# Editing a minibinder on the strands and loops of WspB

The surface this binder covers is a patch of β-strands and nearby loops on the chemotaxis-related protein WspB from Mariprofundus. It mixes hydrophobic side chains with charged and polar ones. The binder is a 63-residue miniprotein with three helices.

Target: MLLLCFSMEDERYALEASRVHKVIPRVSMKRIPKAPDWVAGVMRYQGTIVPVIDLCVLSLERKCRQRLSSRIILVNYRADNKEEHLLGLLAEQVNETMRRPGTDFGASGLEMEETPYLGGIAHDREHMVQWIEIDKLLPVKVQELLFQRDQGAAH

Starting binder: QQEEFDEEEYYDFFLRMMERNPDLTFEEVLQFFLLFVDDDEEEEIKELAEEFYEKYLKLKENQ

The predicted pose of the binder on its target:
């Protein structure tokens, strides 16, 4: 499968490229009151309001660096209620693709309840790349905060 | 003012993708590159992709 690679700080991660709608430059965002700190805000994308999470805050409690290679990965997120929504993922060094069979991402032994979105690990030369399970990124309470309001704003 | 398309910037980005992904075909690298391009630029970039690939092959031939 084709993968999109990115960083959080100095560690490499990958997600399935077929789940990516677009990769766009970092843009100004409007904060969502009372959202968790790792929810960066909302942005307009082609007439739609799209929530964005900062993966570096989510995983490392540190904002993504403001570099040209820091980008928003727009993914097709499937919520627990089976509805699909655009979700932006702010990440660093969004600059690489690779083809890997899914079997290369073996059980990591590093699965933690605090980071359920972290999946298996594959080797890439001298580095390790960890799988991101997109649909495990958001707790249900946050899914409701980000997408139930979006449903109501459709009118 | 809207920023204009800069062919050299797209070629440099395309070149880096080809060099970092030796196992991908040209078409697969093109599909990946198109993720980074606005919808209204996609057709122009597809037309340039063969030109980018030719430049890349000449660069590799001289190494």
């Amino acid at each position: 499968m084709l993968l999109l690679c990115f960083s959080m700080e100095d560690e490499r991660y990958a997600l399935e490229a077929s789940r990516v709608h677009k990769v766009i430059p970092r843009v100004s965002m409007k904060r969502i009151p009372k959202a968790p700190d790792w929810v960066a805000g909302v942005m307009r994308y082609q007439g739609t309001i799209v929530p964005v999470i900062d993966l570096c805050v989510l995983s490392l409690e540190r904002k993504c660096r403001q570099r040209l290679s820091s980008r928003i990965i727009l993914v097709n997120y499937r919520a627990d209620n089976k509805e699909e929504h655009l979700l932006g993922l702010l990440a660093e060094q969004v600059n690489e693709t690779m083809r890997r069979p899914g079997t290369d991402f073996g059980a990591s032994g590093l699965e933690m309840e605090e980071t359920p979105y972290l999946g298996g690990i594959a080797h890439d030369r001298e580095h390790m790349v960890q799988w991101i399970e997109i649909d495990k990124l958001l707790p249900v309470k946050v899914q409701e905060l980000l997408f139930q309001r979006d449903q109501g704003a459709a009118h | 003012q809207q920023e204009e398309f800069d062919e050299e910037e797209y070629y440099d980005f395309f070149l880096r993708m080809m060099e970092r992904n030796p196992d991908l075909t040209f078409e697969e690298v093109l599909q990946f590159f198109l993720l980074f391009v606005d919808d209204d630029e996609e057709e122009e970039i597809k037309e340039l992709a063969e030109e980018f690939y030719e430049k890349y092959l000449k660069l590799k031939e001289n190494q």

All structures and effects described here are computed, and none is measured. Each trial edits the current lead, initially the starting binder, and is compared with it. Residues belong to the binder unless marked as the target's.

## Trial 1: Glu28Gly

When it comes to Glu28Gly, predicted binding gets worse. Glu28, on helix 2, lies against target Arg99 and forms a salt bridge with it. The variant has no reliable pose, so its contacts are unknown. Glycine offers neither charge nor side-chain packing and tends to loosen helices, any of which could explain the loss.

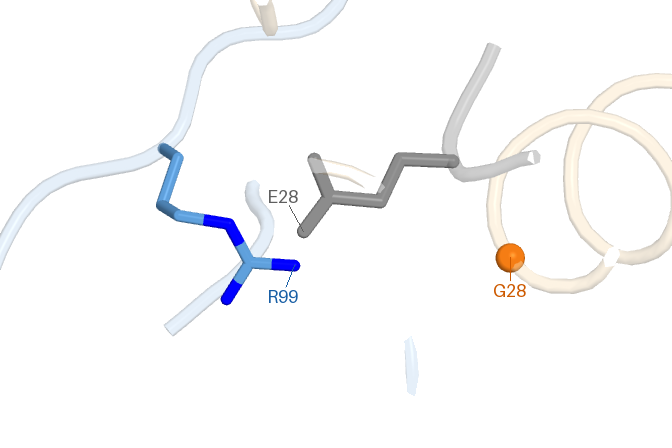
Glu28Gly beside target Arg99, with the old side chain gray, the new one orange and target residues blue. The close-ups each come from a single predicted structure, whose polar contacts are dashed; the discussion ignores those that don't recur across predictions.

## Trial 2: Glu28Ile, Phe36Leu, Glu42Val

With Glu28Ile, Phe36Leu and Glu42Val, the modelled association seems to deteriorate sharply, and the binder cannot be placed with confidence. Two salt-bridge partners disappear: Glu28 for target Arg99, and Glu42, on helix 3, for target Lys22. Phe36, which rests on target Val23, also shrinks. Each edit could contribute.

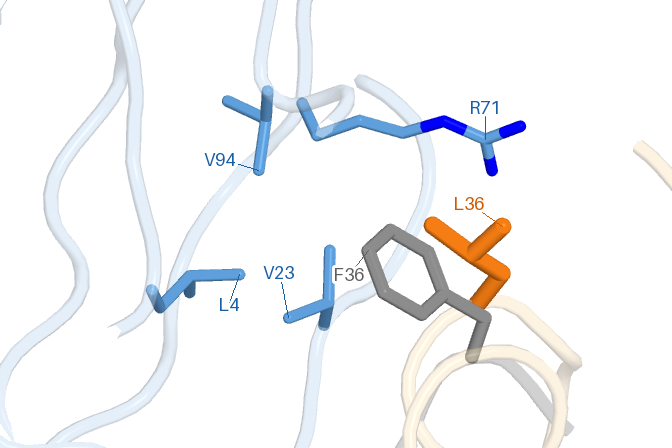
Phe36Leu with target Leu4, Val23, Arg71 and Val94.

## Trial 3: Leu24Arg, Glu28Gln, Asp38Gln

Variant Leu24Arg, Glu28Gln and Asp38Gln shows a large predicted loss in affinity. In the current lead, loop residue Leu24 sits against target Leu2 and Arg99, while Asp38 only grazes target Lys22. No dependable pose emerges, but adding a positive charge near target Arg99 while neutralizing its partner Glu28 is plausibly repulsive.

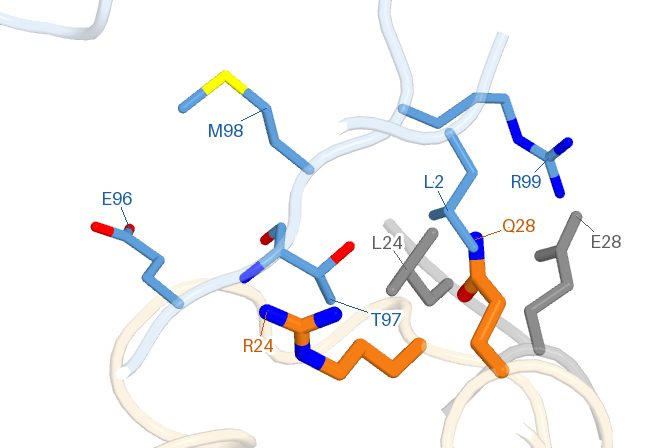
Leu24Arg and Glu28Gln, with the designs superimposed, near target Leu2, Thr97 and Arg99.

## Trial 4: Leu24Ala, Glu42Lys

The binder bearing Leu24Ala and Glu42Lys is predicted to stick to the target worse than the current lead. Its placement is uncertain. Alanine probably cannot cover target Leu2 and Arg99 as leucine does, and Lys42 puts a like charge where target Lys22 had an acidic partner.

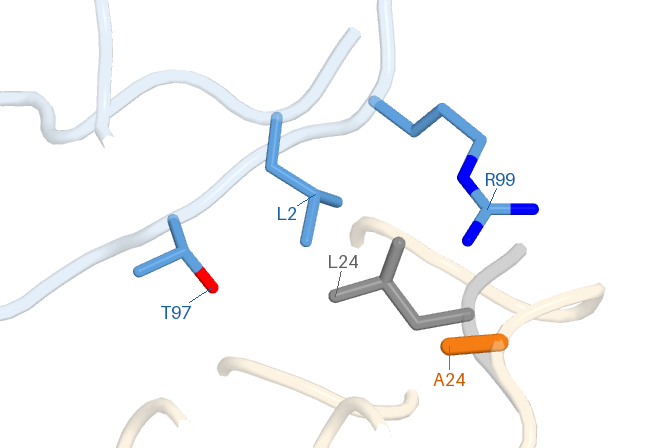
Leu24Ala with target Leu2, Thr97 and Arg99.

## Trial 5: Arg20Lys, Leu24Glu, Glu42Asn

If the binder undergoes Arg20Lys, Leu24Glu and Glu42Asn, its complex is expected to form less readily. Arg20, on helix 1, only brushes target Asn95 and Glu96 here. Glu24 might suit target Arg99 but is a poor match for the hydrophobic target Leu2, and Asn42 cannot make a salt bridge with target Lys22. Without a trustworthy pose, these remain inferences.

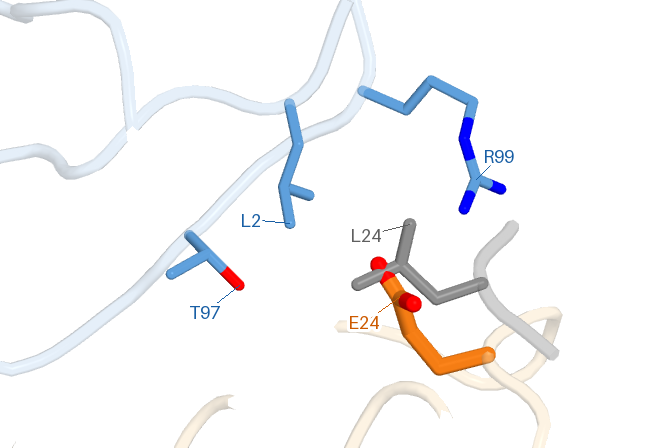
Leu24Glu near target Leu2, Thr97 and Arg99.

## Trial 6: Pro22Glu, Leu35Phe, Asp39Leu

As for Pro22Glu, Leu35Phe and Asp39Leu, predicted binding gets worse and the pose becomes unclear. Pro22 has no stable target contact, though it may stiffen its loop. Leu35 lies on target Val20 and makes a backbone hydrogen bond with target Val23, an arrangement a bulkier ring could disturb. Leucine at 39 can replace neither the salt bridge from Asp39 to target Lys22 nor its hydrogen bond to target Gln46.

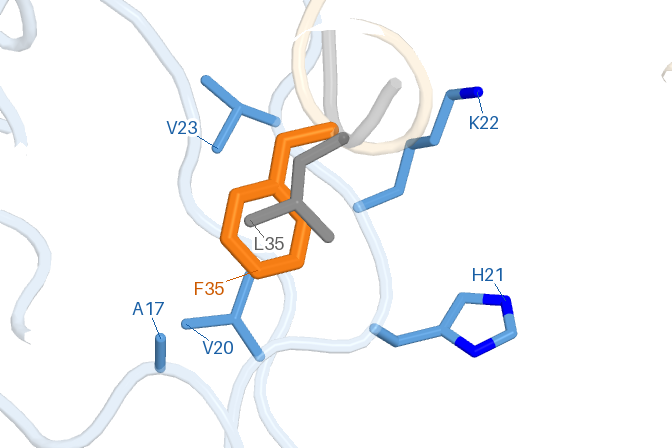
Leu35Phe with target Ala17, Val20, His21, Lys22 and Val23.

## Trial 7: Phe32Tyr

With Phe32Tyr, the computed association seems to deteriorate. Phe32, on helix 2, presses against target Leu4, Glu96 and Thr97. Adding just one hydroxyl leaves the binder without a convincing pose, which suggests the site has little room or no hydrogen-bond partner for a polar tip.

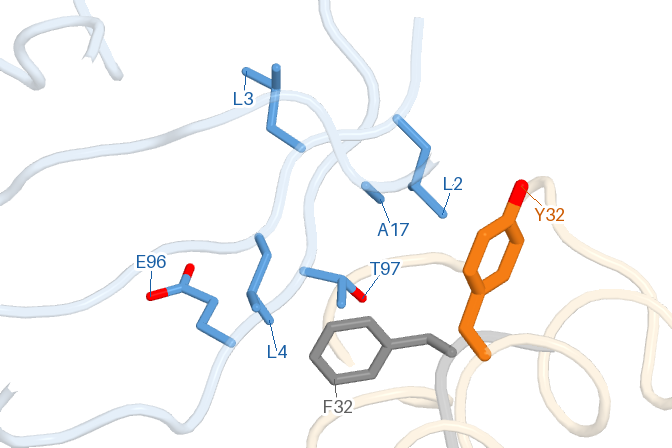
Phe32Tyr among target Leu2, Leu4, Glu96 and Thr97.

## Trial 8: Glu28Lys, Asp39Leu

For variant Glu28Lys and Asp39Leu, the prediction is a loss in affinity, with no settled pose. Lys28 reverses the charge facing target Arg99, and Leu39 removes a polar partner of target Lys22 and Gln46. Both edits probably work against the charge pairing across the interface.

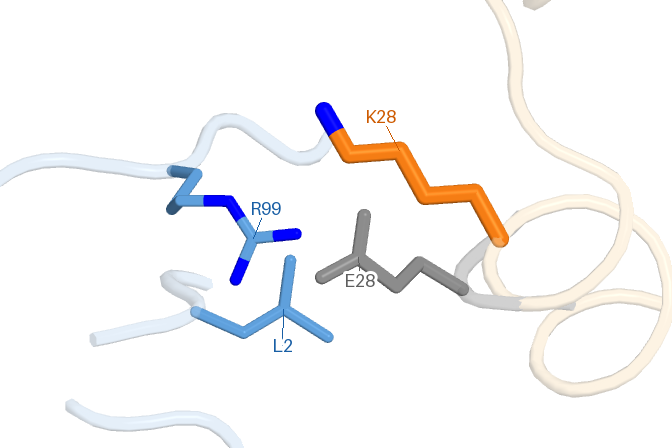
Glu28Lys, with the designs superimposed, beside target Leu2 and Arg99.

## Trial 9: Arg20Ile, Asn21Phe, Leu34Val

The binder carrying Arg20Ile, Asn21Phe and Leu34Val is predicted to stick far worse than the current lead, and its position is unresolved. Two polar residues that skim target Asn95, Glu96 and Thr97 become hydrophobic. Leu34 hydrogen-bonds to target Lys22 through its backbone, which valine could also do, but a β-branched residue may unsettle helix 2. The old contacts alone do not explain so large a drop.

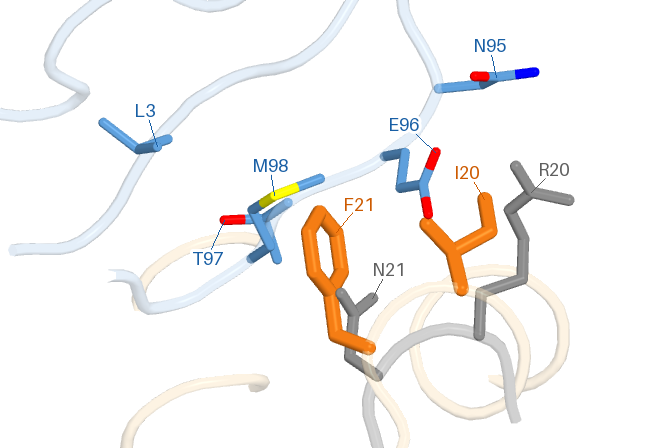
Asn21Phe and Arg20Ile, with the designs superimposed, near target Asn95, Glu96, Thr97 and Met98.

## Trial 10: Arg20Tyr, Phe32Gln

Given Arg20Tyr and Phe32Gln, the complex is expected to form less readily, and no firm pose is found. Tyr20 gives up a positive charge near target Glu96, while Gln32 replaces the ring lying on target Leu4 and Thr97 with a polar amide. As with Phe32Tyr, polarity at 32 may be unwelcome, although the second edit clouds the comparison.

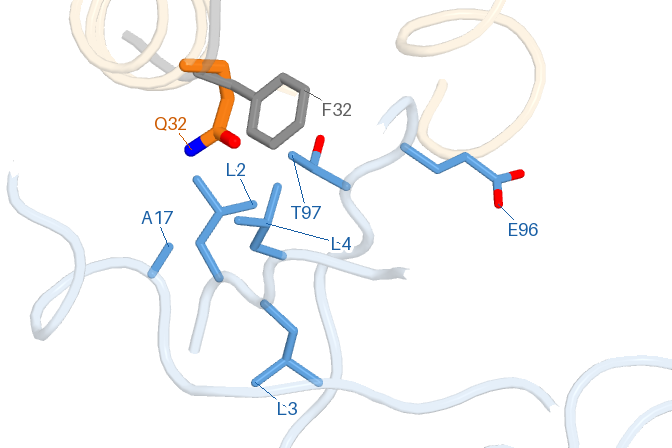
Phe32Gln among target Leu2, Leu4, Glu96 and Thr97.

## Trial 11: Glu4Trp

When it comes to Glu4Trp, predicted binding gets better. Glu4, in the N-terminal loop, has no lasting contact, whereas Trp4 lies against target Pro25. Aromatic rings pack well on proline, so the indole probably supplies an extra anchor.

The interface also shifts. Phe13 gains packing on target Thr97 and Arg20 on target Met98, and Arg16 hydrogen-bonds to the backbone of target Asn95. Phe32 leaves target Leu4 and Glu96. This variant becomes the current lead.

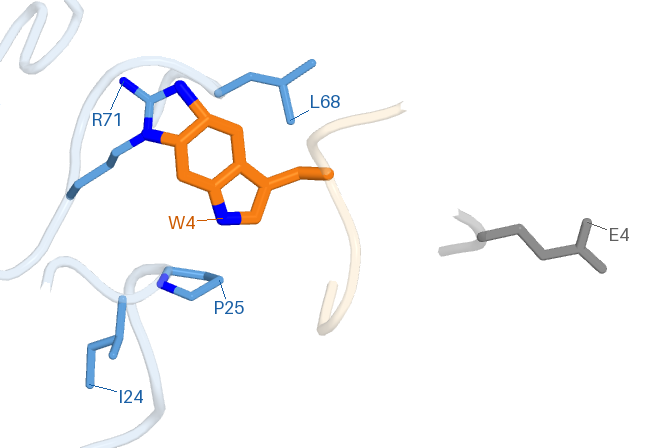
Glu4Trp, with the designs superimposed, near target Ile24, Pro25, Leu68 and Arg71.

## Trial 12: Gln2Arg, Met17Ser, Leu35Ala

With Gln2Arg, Met17Ser and Leu35Ala, the modelled association seems to deteriorate badly, leaving no credible pose. Gln2 and Met17 make only glancing contact with target Pro25 and Thr97, respectively. Shortening Leu35 is a natural suspect because of its packing on target Val20, but serine could also weaken helix 1.

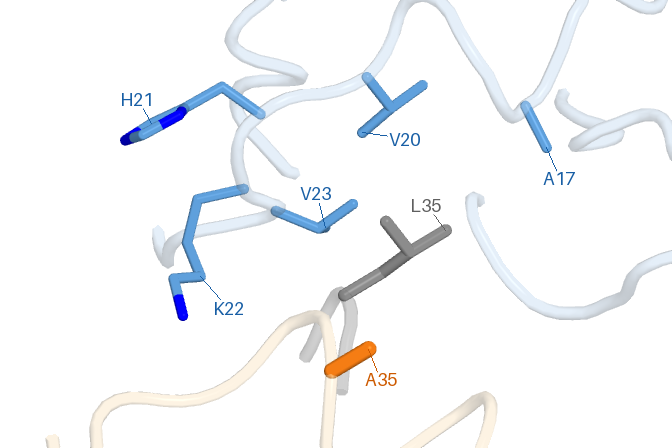
Leu35Ala with target Ala17, Val20, His21, Lys22 and Val23.

## Trial 13: Val37Thr, Lys58Ala

Variant Val37Thr and Lys58Ala shows a large predicted gain in affinity. Thr37, in the loop after helix 2, keeps the backbone hydrogen bond that valine makes to target Lys22. Position 58, on helix 3, has no regular target contact before or after. Elsewhere, Phe36 gains packing on target Val94, and Gln31 comes off target Leu2.

Threonine may suit this polar loop, and alanine favors helices, but the contacts do not explain the size of the gain or show which edit causes it. Both are carried forward.

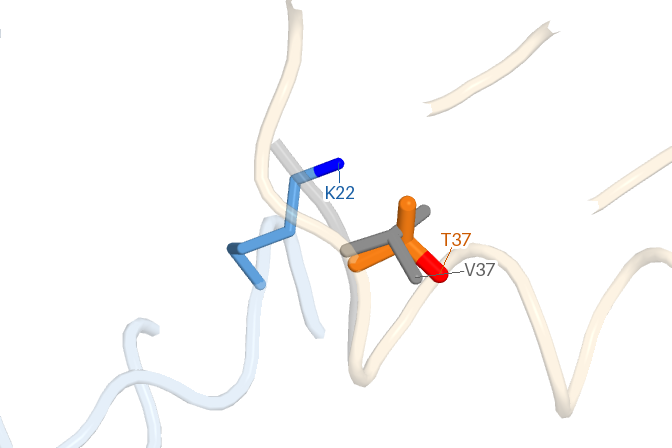
Val37Thr beside target Lys22.

## Trial 14: Gln1Asn, Glu3Phe, Trp4Tyr

The binder bearing Gln1Asn, Glu3Phe and Trp4Tyr is predicted to stick far worse than the current lead. In that lead, Trp4 spans target Lys22, Ile24 and Pro25, and the Glu3 backbone hydrogen-bonds to target Arg71. Tyr4 and Phe3 merely graze target Pro25, and position 1 loses its faint contact with target Leu68.

Arg20 also leaves target Met98. New contacts from Met17 and Asn21 to target Thr97, and from Phe32 to target Leu4, apparently cannot offset the looser N-terminus.

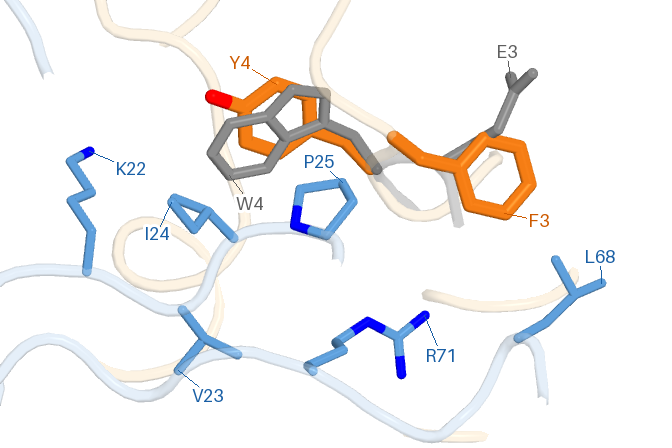
Trp4Tyr and Glu3Phe with target Lys22, Ile24, Pro25, Leu68 and Arg71.

## Trial 15: Leu34Asn

If the binder undergoes Leu34Asn, its complex is expected to form much less readily, with no reliable placement. Leu34 bonds to target Lys22 through its backbone, so its side chain may matter indirectly. Asparagine, like the valine tried earlier, is a poorer helix former than leucine and could unsettle this end of helix 2.

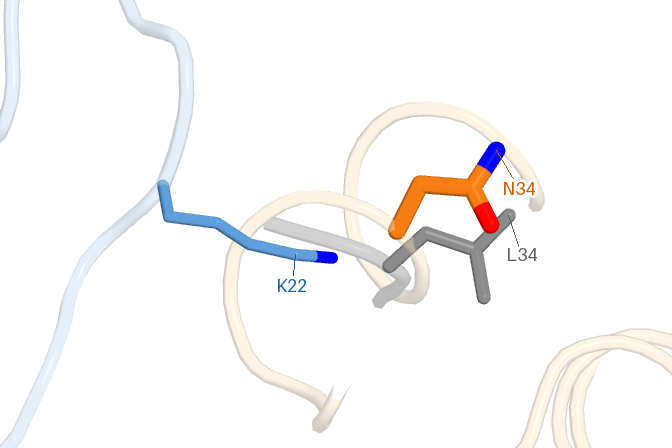
Leu34Asn beside target Lys22.

## Trial 16: Glu27Asp, Phe33Ser

As for Glu27Asp and Phe33Ser, predicted binding gets worse. Neither helix 2 position has a consistent target contact, before or after. Replacing a large hydrophobic residue with serine may weaken the binder's own packing.

The preceding loop rearranges its contacts. Asp23 trades its salt bridge with target Arg99 for a backbone hydrogen bond. Asn21 moves from target Arg99 to target Met98 and the backbone of target Thr97, while Arg20 loses its packing on target Met98.

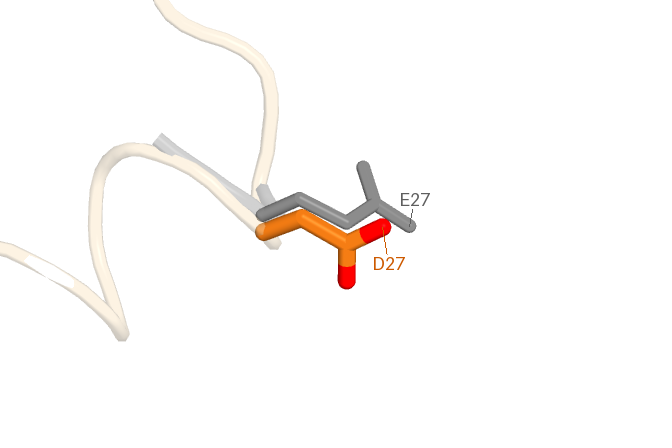
Glu27Asp, with no target residue close enough to be drawn.

## Trial 17: Phe13Asp, Arg20Tyr, Phe32Leu

With Phe13Asp, Arg20Tyr and Phe32Leu, the computed association seems to deteriorate greatly, and the pose is undetermined. Phe13 covers target Asn95, Glu96 and Thr97, so aspartate would face a like charge. Arg20 forms salt bridges with target Glu96 and Asp124, which tyrosine cannot replace, and packs against target Met98. Leu32 offers less surface to target Leu2 and Thr97. All three could hurt.

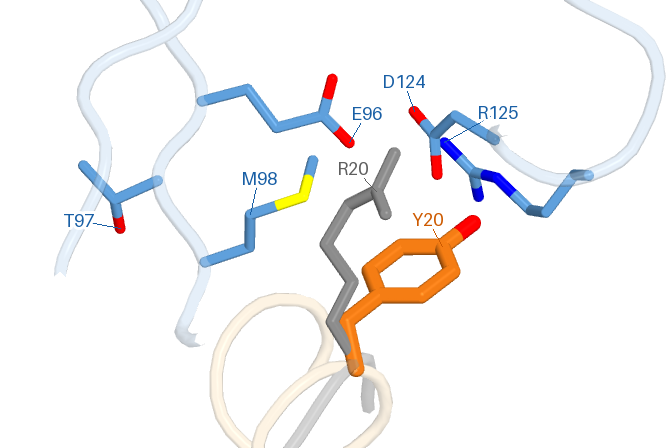
Arg20Tyr, with the designs superimposed, near target Glu96, Met98, Asp124 and Arg125.

## Trial 18: Phe13Leu, Leu15Met, Glu27Asp

For variant Phe13Leu, Leu15Met and Glu27Asp, the prediction is a gain in affinity. Leu13 keeps only target Glu96 from the stretch that phenylalanine covers, and positions 15 and 27 remain without stable target contacts. Phe32 gains packing on target Met98 and Phe36 on target Thr97, while Glu28 loses contact with target Leu2.

A smaller residue at 13 may let helix 2 settle onto this strand, though no edit is tested alone. Since Glu27Asp appears here too, Phe33Ser is the likelier liability in trial 16. All three edits join the current lead.

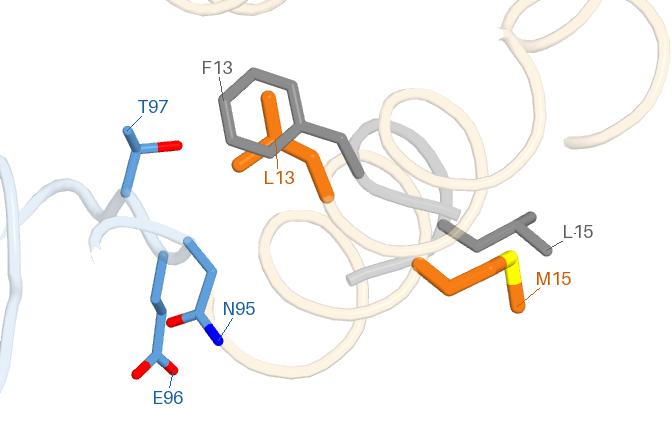
Phe13Leu and Leu15Met with target Asn95, Glu96 and Thr97.

## Trial 19: Leu34Asn

The binder bearing Leu34Asn, now on the updated background, is predicted to stick worse than the current lead. Asn34 keeps the backbone hydrogen bond to target Lys22. However, Glu3 loses its bond to target Arg71, Leu13 leaves target Glu96, and Phe36 leaves target Val94. These scattered losses fit the idea that leucine supports the binder's shape.

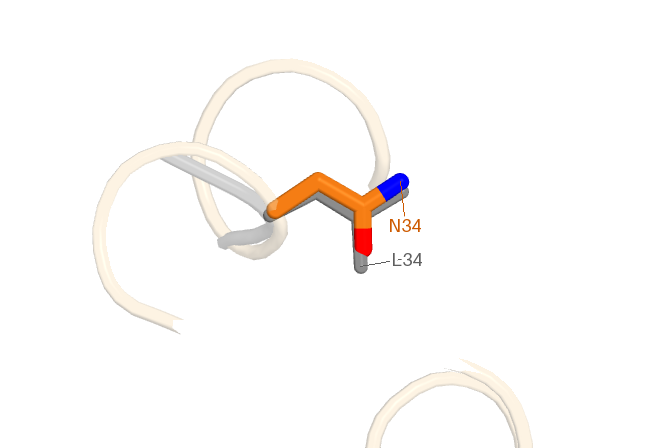
Leu34Asn, with no target residue near enough to be drawn.

## What this target wants from a binder

The best design overall comes from trial 18 and carries Glu4Trp, Phe13Leu, Leu15Met, Glu27Asp, Val37Thr and Lys58Ala. Its interface is modelled with confidence, and its predicted binding is far better than that of the starting binder.

Final binder: QQEWFDEEEYYDLFMRMMERNPDLTFDEVLQFFLLFTDDDEEEEIKELAEEFYEKYLALKENQ

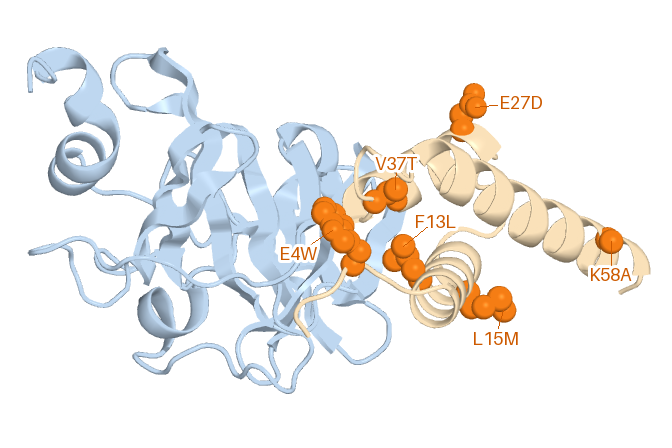
The whole final complex, with the target pale blue, the binder pale orange and side chains that differ from the start as orange spheres.

The predictions favor a hydrophobic center on helix 2. Phe32 covers target Leu2, Thr97 and Met98, and Phe36 covers target Leu4, Val23, Val94 and Thr97. Leu35 packs on target Val20 and pairs its backbone with target Val23. Outside this center, they favor tryptophan at 4 against target Lys22, Ile24 and Pro25, and leucine at 24 against target Arg99.

Around the rim, they favor complementary charges: Asp23 and Glu28 for target Arg99, Asp39 and Glu42 for target Lys22, and Glu9 for target Arg71. Arg20 pairs with target Glu96 and Asp124, despite lying near target Arg125. Leu13 and Arg16 rest on that same glutamate, and the backbones of Leu34 and Thr37 add bonds to target Lys22.

The predictions argue against removing the rim's acids, putting positive charges opposite target Arg99 or Lys22, and placing polar groups at 32 or 34. Single edits directly support Trp4, Glu28, Phe32 and Leu34. The other preferences rest on grouped edits or modelled contacts and are less certain.